The target is a bacterial DUF2384 domain-containing protein.

Target sequence: MELSNISNILGEKETPREGSLSPLDLMEMSNRGVTKESLIRLTKHLGFSLRQMAEVLSVTDRTIQRYGRKHRFNRTVSEQILQITEVAVRGEEIFGNKERFLSWIKSPCPALGNRTPASLLGSRFGSAMVLDELGRIEHGIVS

Starting minibinder sequence: SVVDEIISFLEREADRFAKYAESLKFELTEEIIEDIGFEFEKIALREIGEAEKNGLLTKDEADEAIDRAYVIILDLGTELEAYLAKFQAEAAQ

Predicted complex (target, then binder):
């Protein structure tokens, strides 16, 4: 019965719980900074280790570990976290359940040059490639 | 397993912090909750780090322990915020 959306995944109470967040909402969230607690919730949601998430964000796991739970990351890291969260929301919607999406994101994808979608999440271009492939899957176009 | 033993220790420590925070009642604040969270995290990372450095955990086992410790940290924070909310509601009556 639970629907995944950015607010539910990150535990952010200052965003609308209904519908998708606008680009302006995402800009404001990234400027305010996503908390370490929200990052840990996302990490758990994806079934990633903290080490895997650090690699995706191109930070060290020590960088994540040294701050308190309410610490807000800078704009760049916060944008990456929100971008990954958007991929999760979109993918779970398209696959119809979380477990199928997670299996897909961790498996080599021929349409992505046999890279795993997870390995592409660390950059804007990589995340765009993953979102494009999700769009093709939604519309029945297999690459 | 050594991971399970460390996690059991951390669960007991989290319980001790939770009982301390509950005992503060109306003196409990967001600042105290954040301090508790920071202190507990330091304990967790030190214990796991020392175990890895001493060869009691492989890198993979240390990573597992860290991941499980952060679940405990998240749950502790949630519990402490629940205490704060409860005491604030009682004070408003």
């Amino acid at each position: 019965m639970e629907l995944s959306n950015i607010s539910n995944i990150l535990g952010e109470k200052e965003t609308p719980r209904e519908g998708s967040l606008s680009p302006l909402d995402l800009m404001e969230m990234s400027n305010r900074g996503v908390t370490k607690e929200s990052l840990i919730r996302l990490t758990k949601h994806l079934g990633f280790s903290l080490r895997q998430m650090a690699e995706v964000l191109s930070v060290t796991d020590r960088t994540i570990q040294r701050y308190g739970r309410k610490h807000r990351f800078n704009r760049t890291v916060s944008e990456q976290i929100l971008q990954i969260t958007e991929v999760a929301v979109r993918g779970e919607e398209i696959f119809g359940n979380k477990e199928r999406f997670l299996s897909w994101i961790k498996s080599p994808c021929p349409a992505l040059g046999n890279r795993t979608p997870a390995s592409l999440l660390g950059s804007r271009f990589g995340s765009a490639m993953v979102l494009d492939e999700l769009g093709r899957i939604e519309h029945g176009i297999v690459s | 397993s050594v991971v399970d033993e460390i996690i059991s220790f951390l669960e007991r420590e989290a319980d001790r912090f939770a009982k301390y925070a509950e005992s503060l009642k109306f003196e409990l604040t967001e600042e105290i909750i954040e301090d508790i969270g920071f202190e507990f995290e330091k304990i967790a990372l030190r214990e796991i780090g020392e175990a890895e450095k001493n060869g009691l955990l492989t890198k993979d086992e240390a990573d597992e322990a860290i991941d499980r410790a952060y679940v405990i940290i998240l749950d502790l924070g949630t519990e402490l915020e629940a205490y704060l909310a409860k005491f604030q509601a009682e004070a408003a009556q």

Every structure and binding outcome described here comes from computation, not from experiment.

## Step 1: L45Q

The replacement L45Q, in the binder's second helix, leaves predicted affinity about where it was. Leu45 rests against the target's Gln65, whereas glutamine forms a hydrogen bond to that residue's backbone. A nonpolar contact seems to be traded for a polar one of similar worth. The starting design remains the reference, the best design so far, on which each new replacement is made and judged.

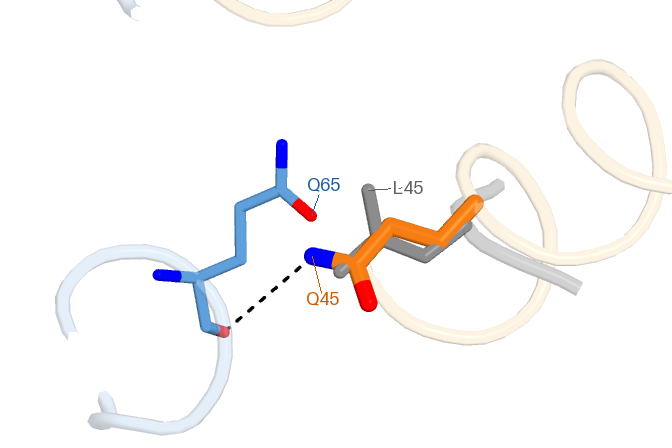
L45Q beside target Gln65, with the old side chain in gray, the new one in orange and the target residue in blue. The close-ups each come from a single predicted structure, whose polar contacts are dashed; some don't hold up in repeat predictions, and the text doesn't count them.

## Step 2: Y70T

With Y70T, in the binder's third helix, computed binding goes down. Tyr70 lies against the target's Lys36, Ile40 and Leu50 and hydrogen-bonds to Lys36. The variant cannot be placed reliably on the target, so its contacts are unknown, but threonine is probably too short to cover the same patch. Tyrosine stays.

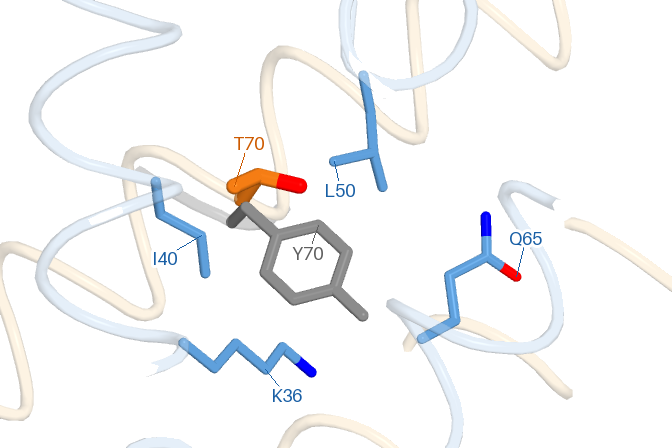
Y70T with target residues Lys36, Ile40, Leu50 and Gln65.

## Step 3: Y70E

Y70E, at the same position, is predicted to be damaging and is set aside. Glutamate could in principle pair with the target's Lys36, but no dependable bound structure emerges. A likely cost is the loss of the ring against the target's Ile40 and Leu50, whose nonpolar side chains offer a carboxylate little in return for shedding water.

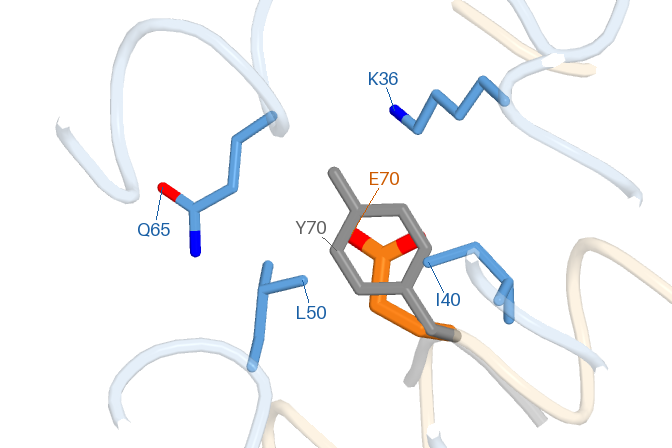
Y70E among the target's Lys36, Ile40, Leu50 and Gln65.

## Step 4: E81T

Predicted affinity falls with E81T, further along helix 3. In the reference, Glu81 forms a salt bridge with the target's Arg69. Threonine has neither the charge nor the reach for that pairing, which plausibly explains the loss, although how the variant would sit is uncertain. Glu81 is retained.

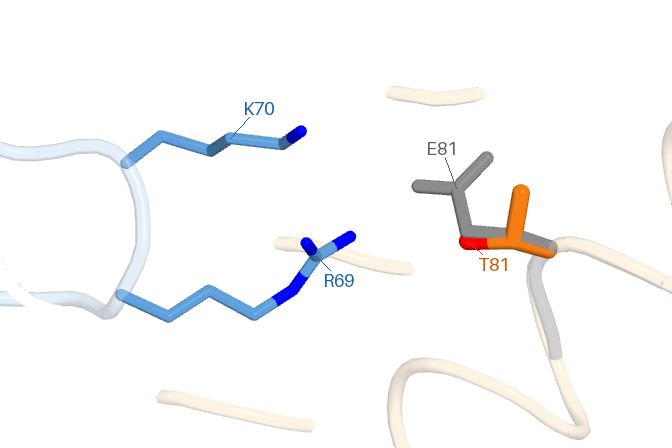
E81T laid onto the earlier design's pose, with target Arg69 and Lys70.

## Step 5: Y70W

Y70W lowers computed binding, and the reference is unchanged. Tryptophan keeps an aromatic face for the target's Ile40 and Leu50, but it is bulkier than tyrosine and holds its hydrogen-bond donor in a different place. With no trustworthy model of this complex, a poor fit of shape is only an inference. Aromatic character alone appears insufficient.

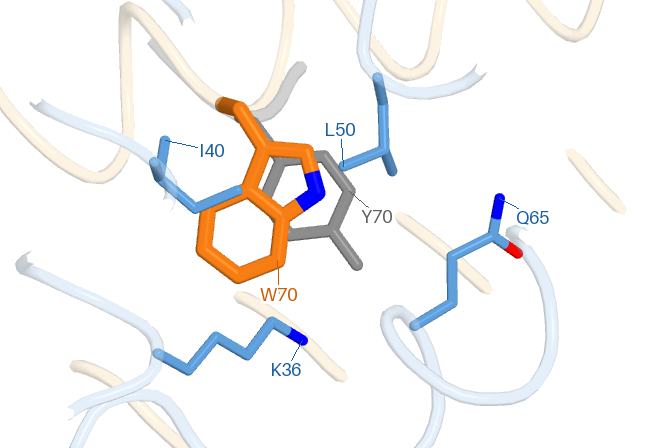
Y70W near Lys36, Ile40, Leu50 and Gln65 of the target.

## Step 6: I33K

In helix 2, I33K is predicted to be damaging and is not kept. Ile33 only grazes the target's Arg69, and the lysine variant has no well-defined bound position. So slight a contact says little about the cause. Lysine may be repelled by the arginine, or the binder may need isoleucine for its own packing.

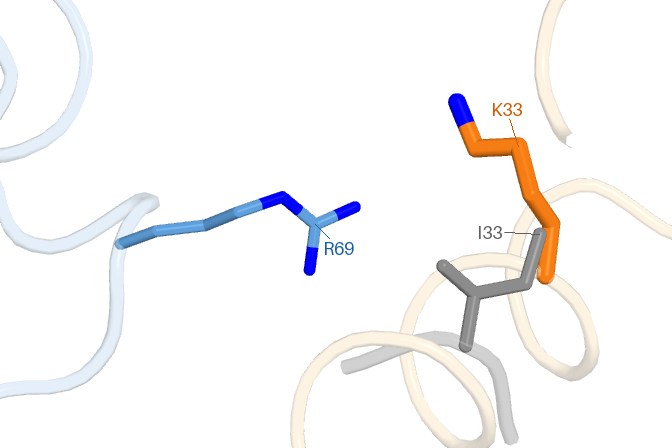
I33K next to target Arg69.

## Step 7: G37T

Predicted affinity rises sharply with G37T, one turn along helix 2. Gly37 makes no lasting contact with the target, while threonine settles against the target's Arg69. The neighboring binder residue, Phe38, also gains contacts with the target's Arg66 and Gly68.

A small side chain probably fills a gap beside this target loop, and removing a flexible glycine may also steady the helix. The G37T variant becomes the reference.

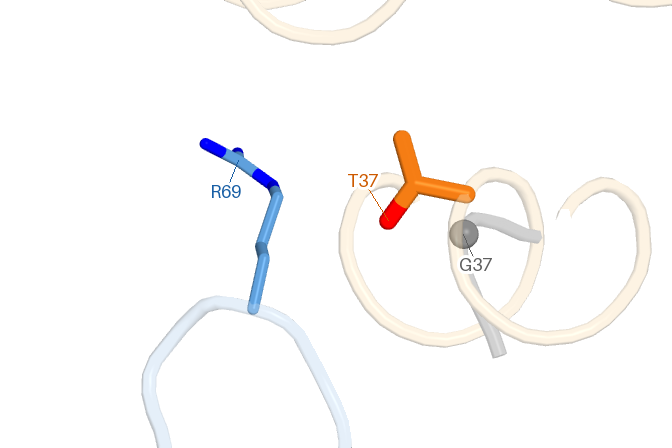
G37T with the target's Arg69.

## Step 8: G77I

When G77I is made in helix 3, computed binding goes down. Gly77 scarcely reaches the target's Arg69, and isoleucine does lie against it. However, the binder's Glu34 and Thr37 lose their contacts with that arginine, including the Glu34 salt bridge.

A new bridge from binder Glu30 to target Lys70 apparently fails to compensate. The added bulk seems to compete for a residue that is already well engaged, so Gly77 stays.

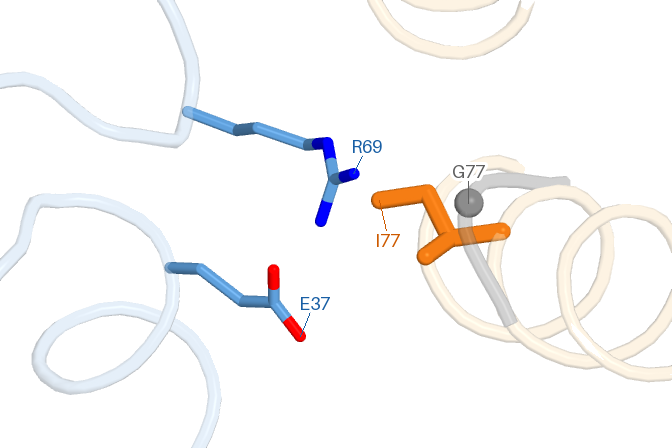
G77I with target Glu37 and Arg69.

## Step 9: Y70F

Y70F removes only the tyrosine hydroxyl, and predicted affinity falls. In the current reference, Tyr70 contacts the target's Ile40 and Leu50, without its earlier hydrogen bond to target Lys36. Phenylalanine keeps both contacts and also touches Lys36, so the contacts do not explain the decline. The reference keeps its tyrosine.

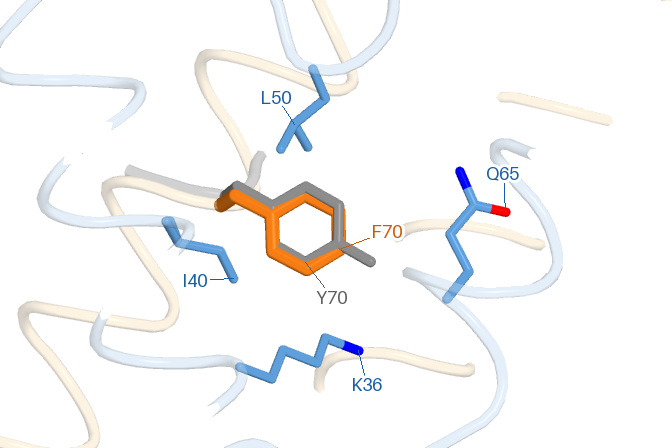
Y70F alongside target residues Lys36, Ile40, Leu50 and Gln65.

## Step 10: Y70R

Computed binding goes down steeply with Y70R, which is discarded. The variant yields no reliable arrangement with the target. Arginine puts a flexible, charged chain where a ring met the target's Ile40 and Leu50, and it brings positive charge near target Lys36. Both features may contribute.

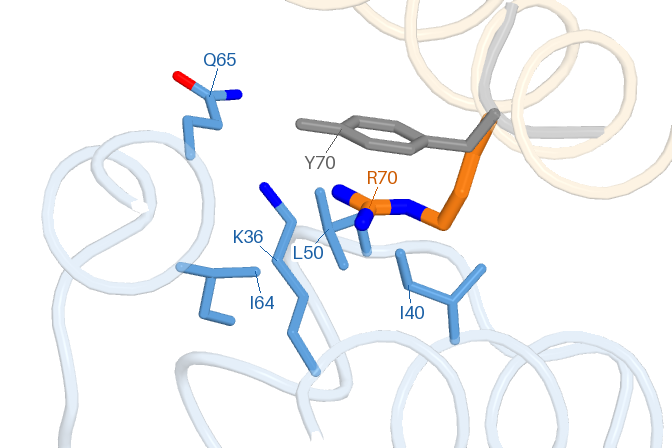
Y70R laid onto the earlier design's pose, with target Lys36, Ile40, Leu50, Ile64 and Gln65.

## Step 11: L74F

L74F, in helix 3, is predicted to be severely damaging. Leu74 fits against the target's Glu37, Ile40 and Arg41, and phenylalanine retains only the first two. Binder Thr37 loses target Arg69, while binder Asp67 loses both its contact with target Ser49 and its hydrogen bond to the backbone of target Leu50.

New contacts appear, from binder Glu52 and Lys59 to target Arg51 and from binder Asp63 to target Ser49. Such widespread change suggests that the rigid ring shifts the whole binder. Leu74 is kept.

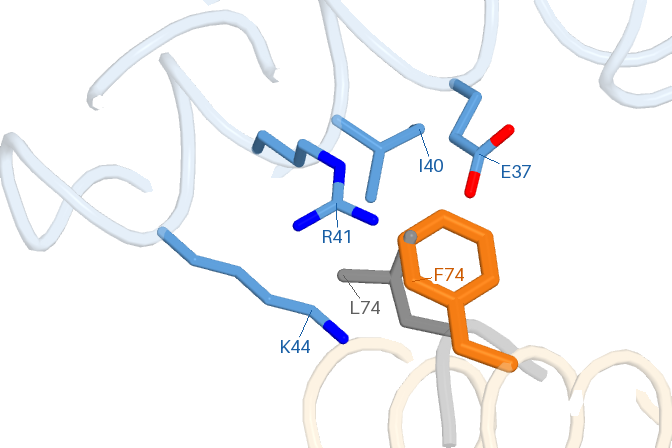
L74F with the target's Glu37, Ile40, Arg41 and Lys44.

## Step 12: Y70I

Y70I brings a large fall in predicted affinity, and the reference stands. Isoleucine is chemically compatible with the target's Ile40 and Leu50, which Tyr70 touches, yet the modelled complex is too uncertain to read. A short, branched side chain probably cannot reproduce tyrosine's reach and flat face, however hydrophobic it is.

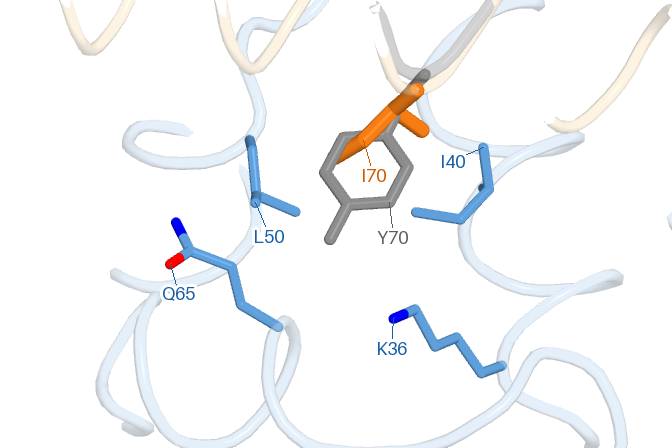
Y70I near target Lys36, Ile40, Leu50 and Gln65.

## Step 13: T78D

T78D, in helix 3, is predicted to be advantageous. Thr78 makes only glancing contact with the target's Arg41, whereas aspartate forms a salt bridge with it. The new carboxylate also sits close to the target's Glu37, a like charge, but the attraction appears to outweigh the repulsion. The reference now carries G37T/T78D.

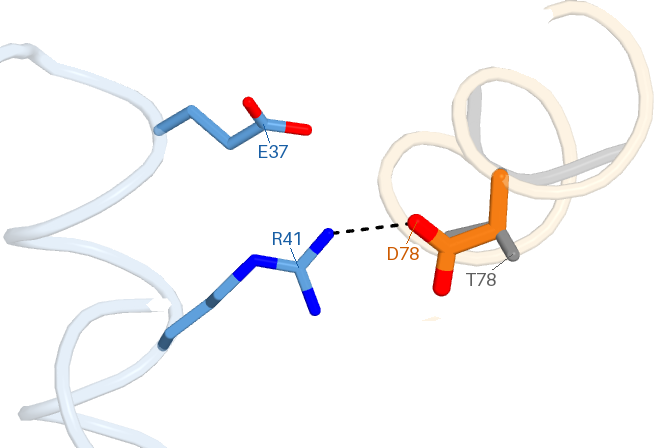
T78D with Glu37 and Arg41 of the target.

## Step 14: I73W

Computed binding goes up with I73W, also in helix 3. Ile73 has no consistent partner on the target, but tryptophan reaches the target's Lys36, Glu37, Ile40 and Arg69. Its broad ring suits both isoleucine and the nonpolar stems of charged side chains, and it probably fills unused space between the target's helix and loop.

Binder Val71 and Glu81 gain packing against target Lys44 and Arg69, respectively, while binder Phe38 loses touch with target Arg66 and Tyr67. The reference becomes G37T/I73W/T78D.

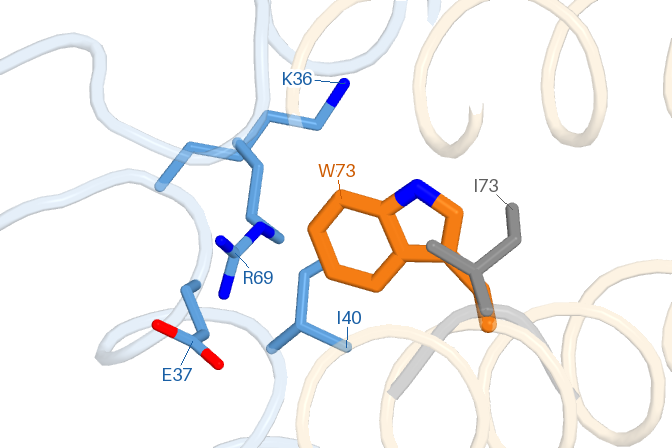
I73W among target residues Lys36, Glu37, Ile40 and Arg69.

## Step 15: Y70E

Y70E is now made on this newer reference, and predicted affinity falls sharply. Here Tyr70 lies against the target's Ile40. Glutamate touches the target's Ile40, Lys44 and Leu50 and forms a salt bridge with Lys44, while binder Asp67 gains a backbone hydrogen bond to that lysine.

These added contacts do not account for the outcome. Losing the ring and placing a charge on a nonpolar patch may cost more than the bridge returns. The replacement is dropped.

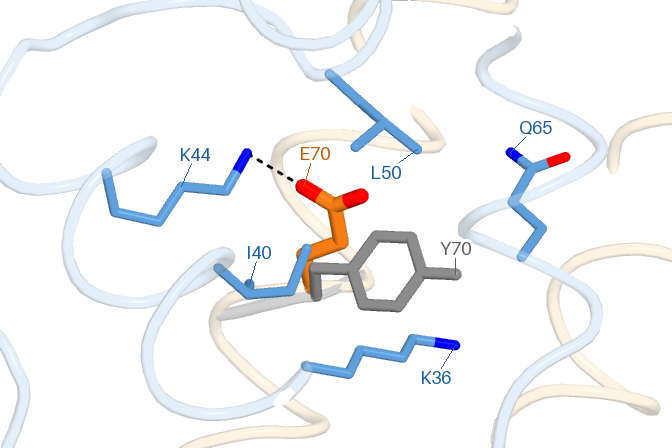
Y70E with target Lys36, Ile40, Lys44, Leu50 and Gln65.

## Step 16: V71H

V71H, in helix 3, is predicted to be tolerated, with no clear gain or loss. Valine and histidine both lean on the target's Lys44. Elsewhere, binder Tyr70 picks up target Gln65, and binder Glu81 loses its packing against target Arg69. The position seems to have room for either side chain, and the reference keeps Val71.

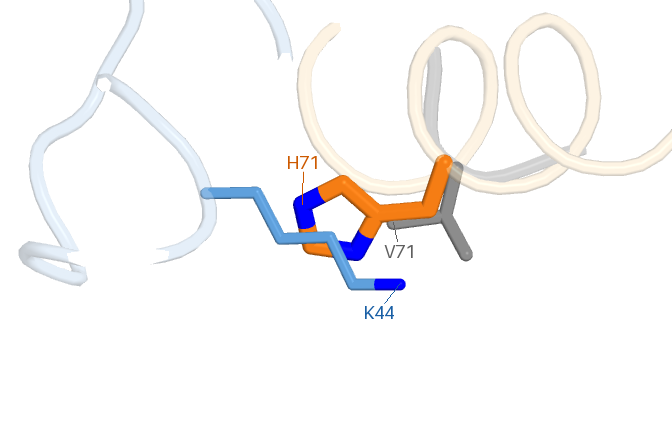
V71H beside the target's Lys44.

## Step 17: R46K

Computed binding holds steady with R46K, in helix 2. Neither arginine nor lysine makes a persistent contact with the target, and the positive charge is conserved, so the interface probably senses little difference. Arg46 remains.

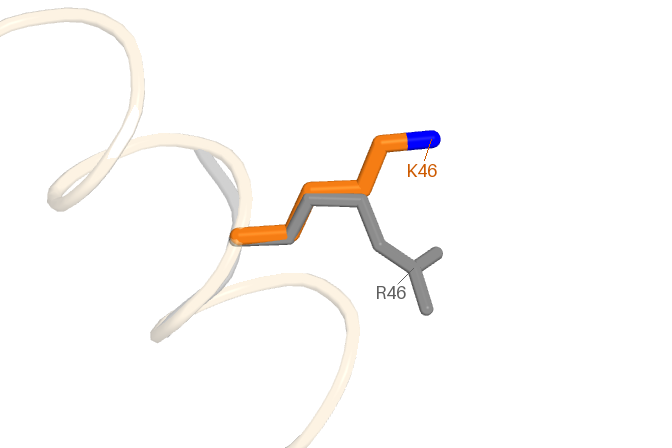
R46K, with no target residue close enough to be drawn.

## The resulting design

The best design overall is G37T/I73W/T78D. Its predicted affinity is far above that of the start, and its interface is modelled with confidence.

Final sequence: SVVDEIISFLEREADRFAKYAESLKFELTEEIIEDITFEFEKIALREIGEAEKNGLLTKDEADEAIDRAYVIWLDLGDELEAYLAKFQAEAAQ

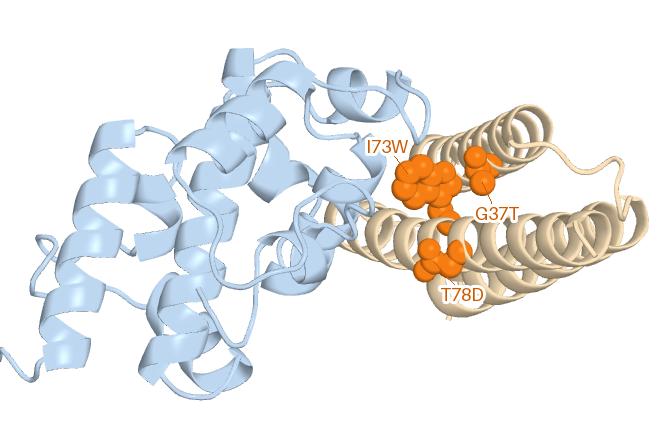
The whole final complex, with the target in pale blue, the binder in pale orange and the side chains changed by G37T/I73W/T78D as orange spheres.

## What this target wants from a binder

The predictions favor a nonpolar center on the target's Ile40, covered by the binder's Tyr70, Trp73 and Leu74. Shape appears to matter at each position. Tyrosine at 70 outperforms every alternative tried, including the other aromatics. Position 73 benefits from a broad ring, while 74 does much better with leucine than with phenylalanine.

Around this center, the predictions favor acidic binder residues facing a largely basic target surface. Binder Glu30, Glu34 and Glu81 pair with target Arg69, binder Asp78 with target Arg41, binder Glu41 with target Lys36, and binder Asp63 with target Arg51. Binder Asp67 adds a hydrogen bond to the backbone of target Leu50. Among these acids, only those at 78 and 81 are tested directly. The target's Arg69 also takes a compact packing partner, threonine, at binder position 37.

Binder positions 45, 46 and 71 tolerate the replacements tried. The models argue against replacing Tyr70, removing the acid at 81, placing lysine at 33, and adding bulk at 74 or 77 that displaces existing contacts. Predicted affinity rises where a barely engaged position gains a suitable partner while the main existing contacts stay in place.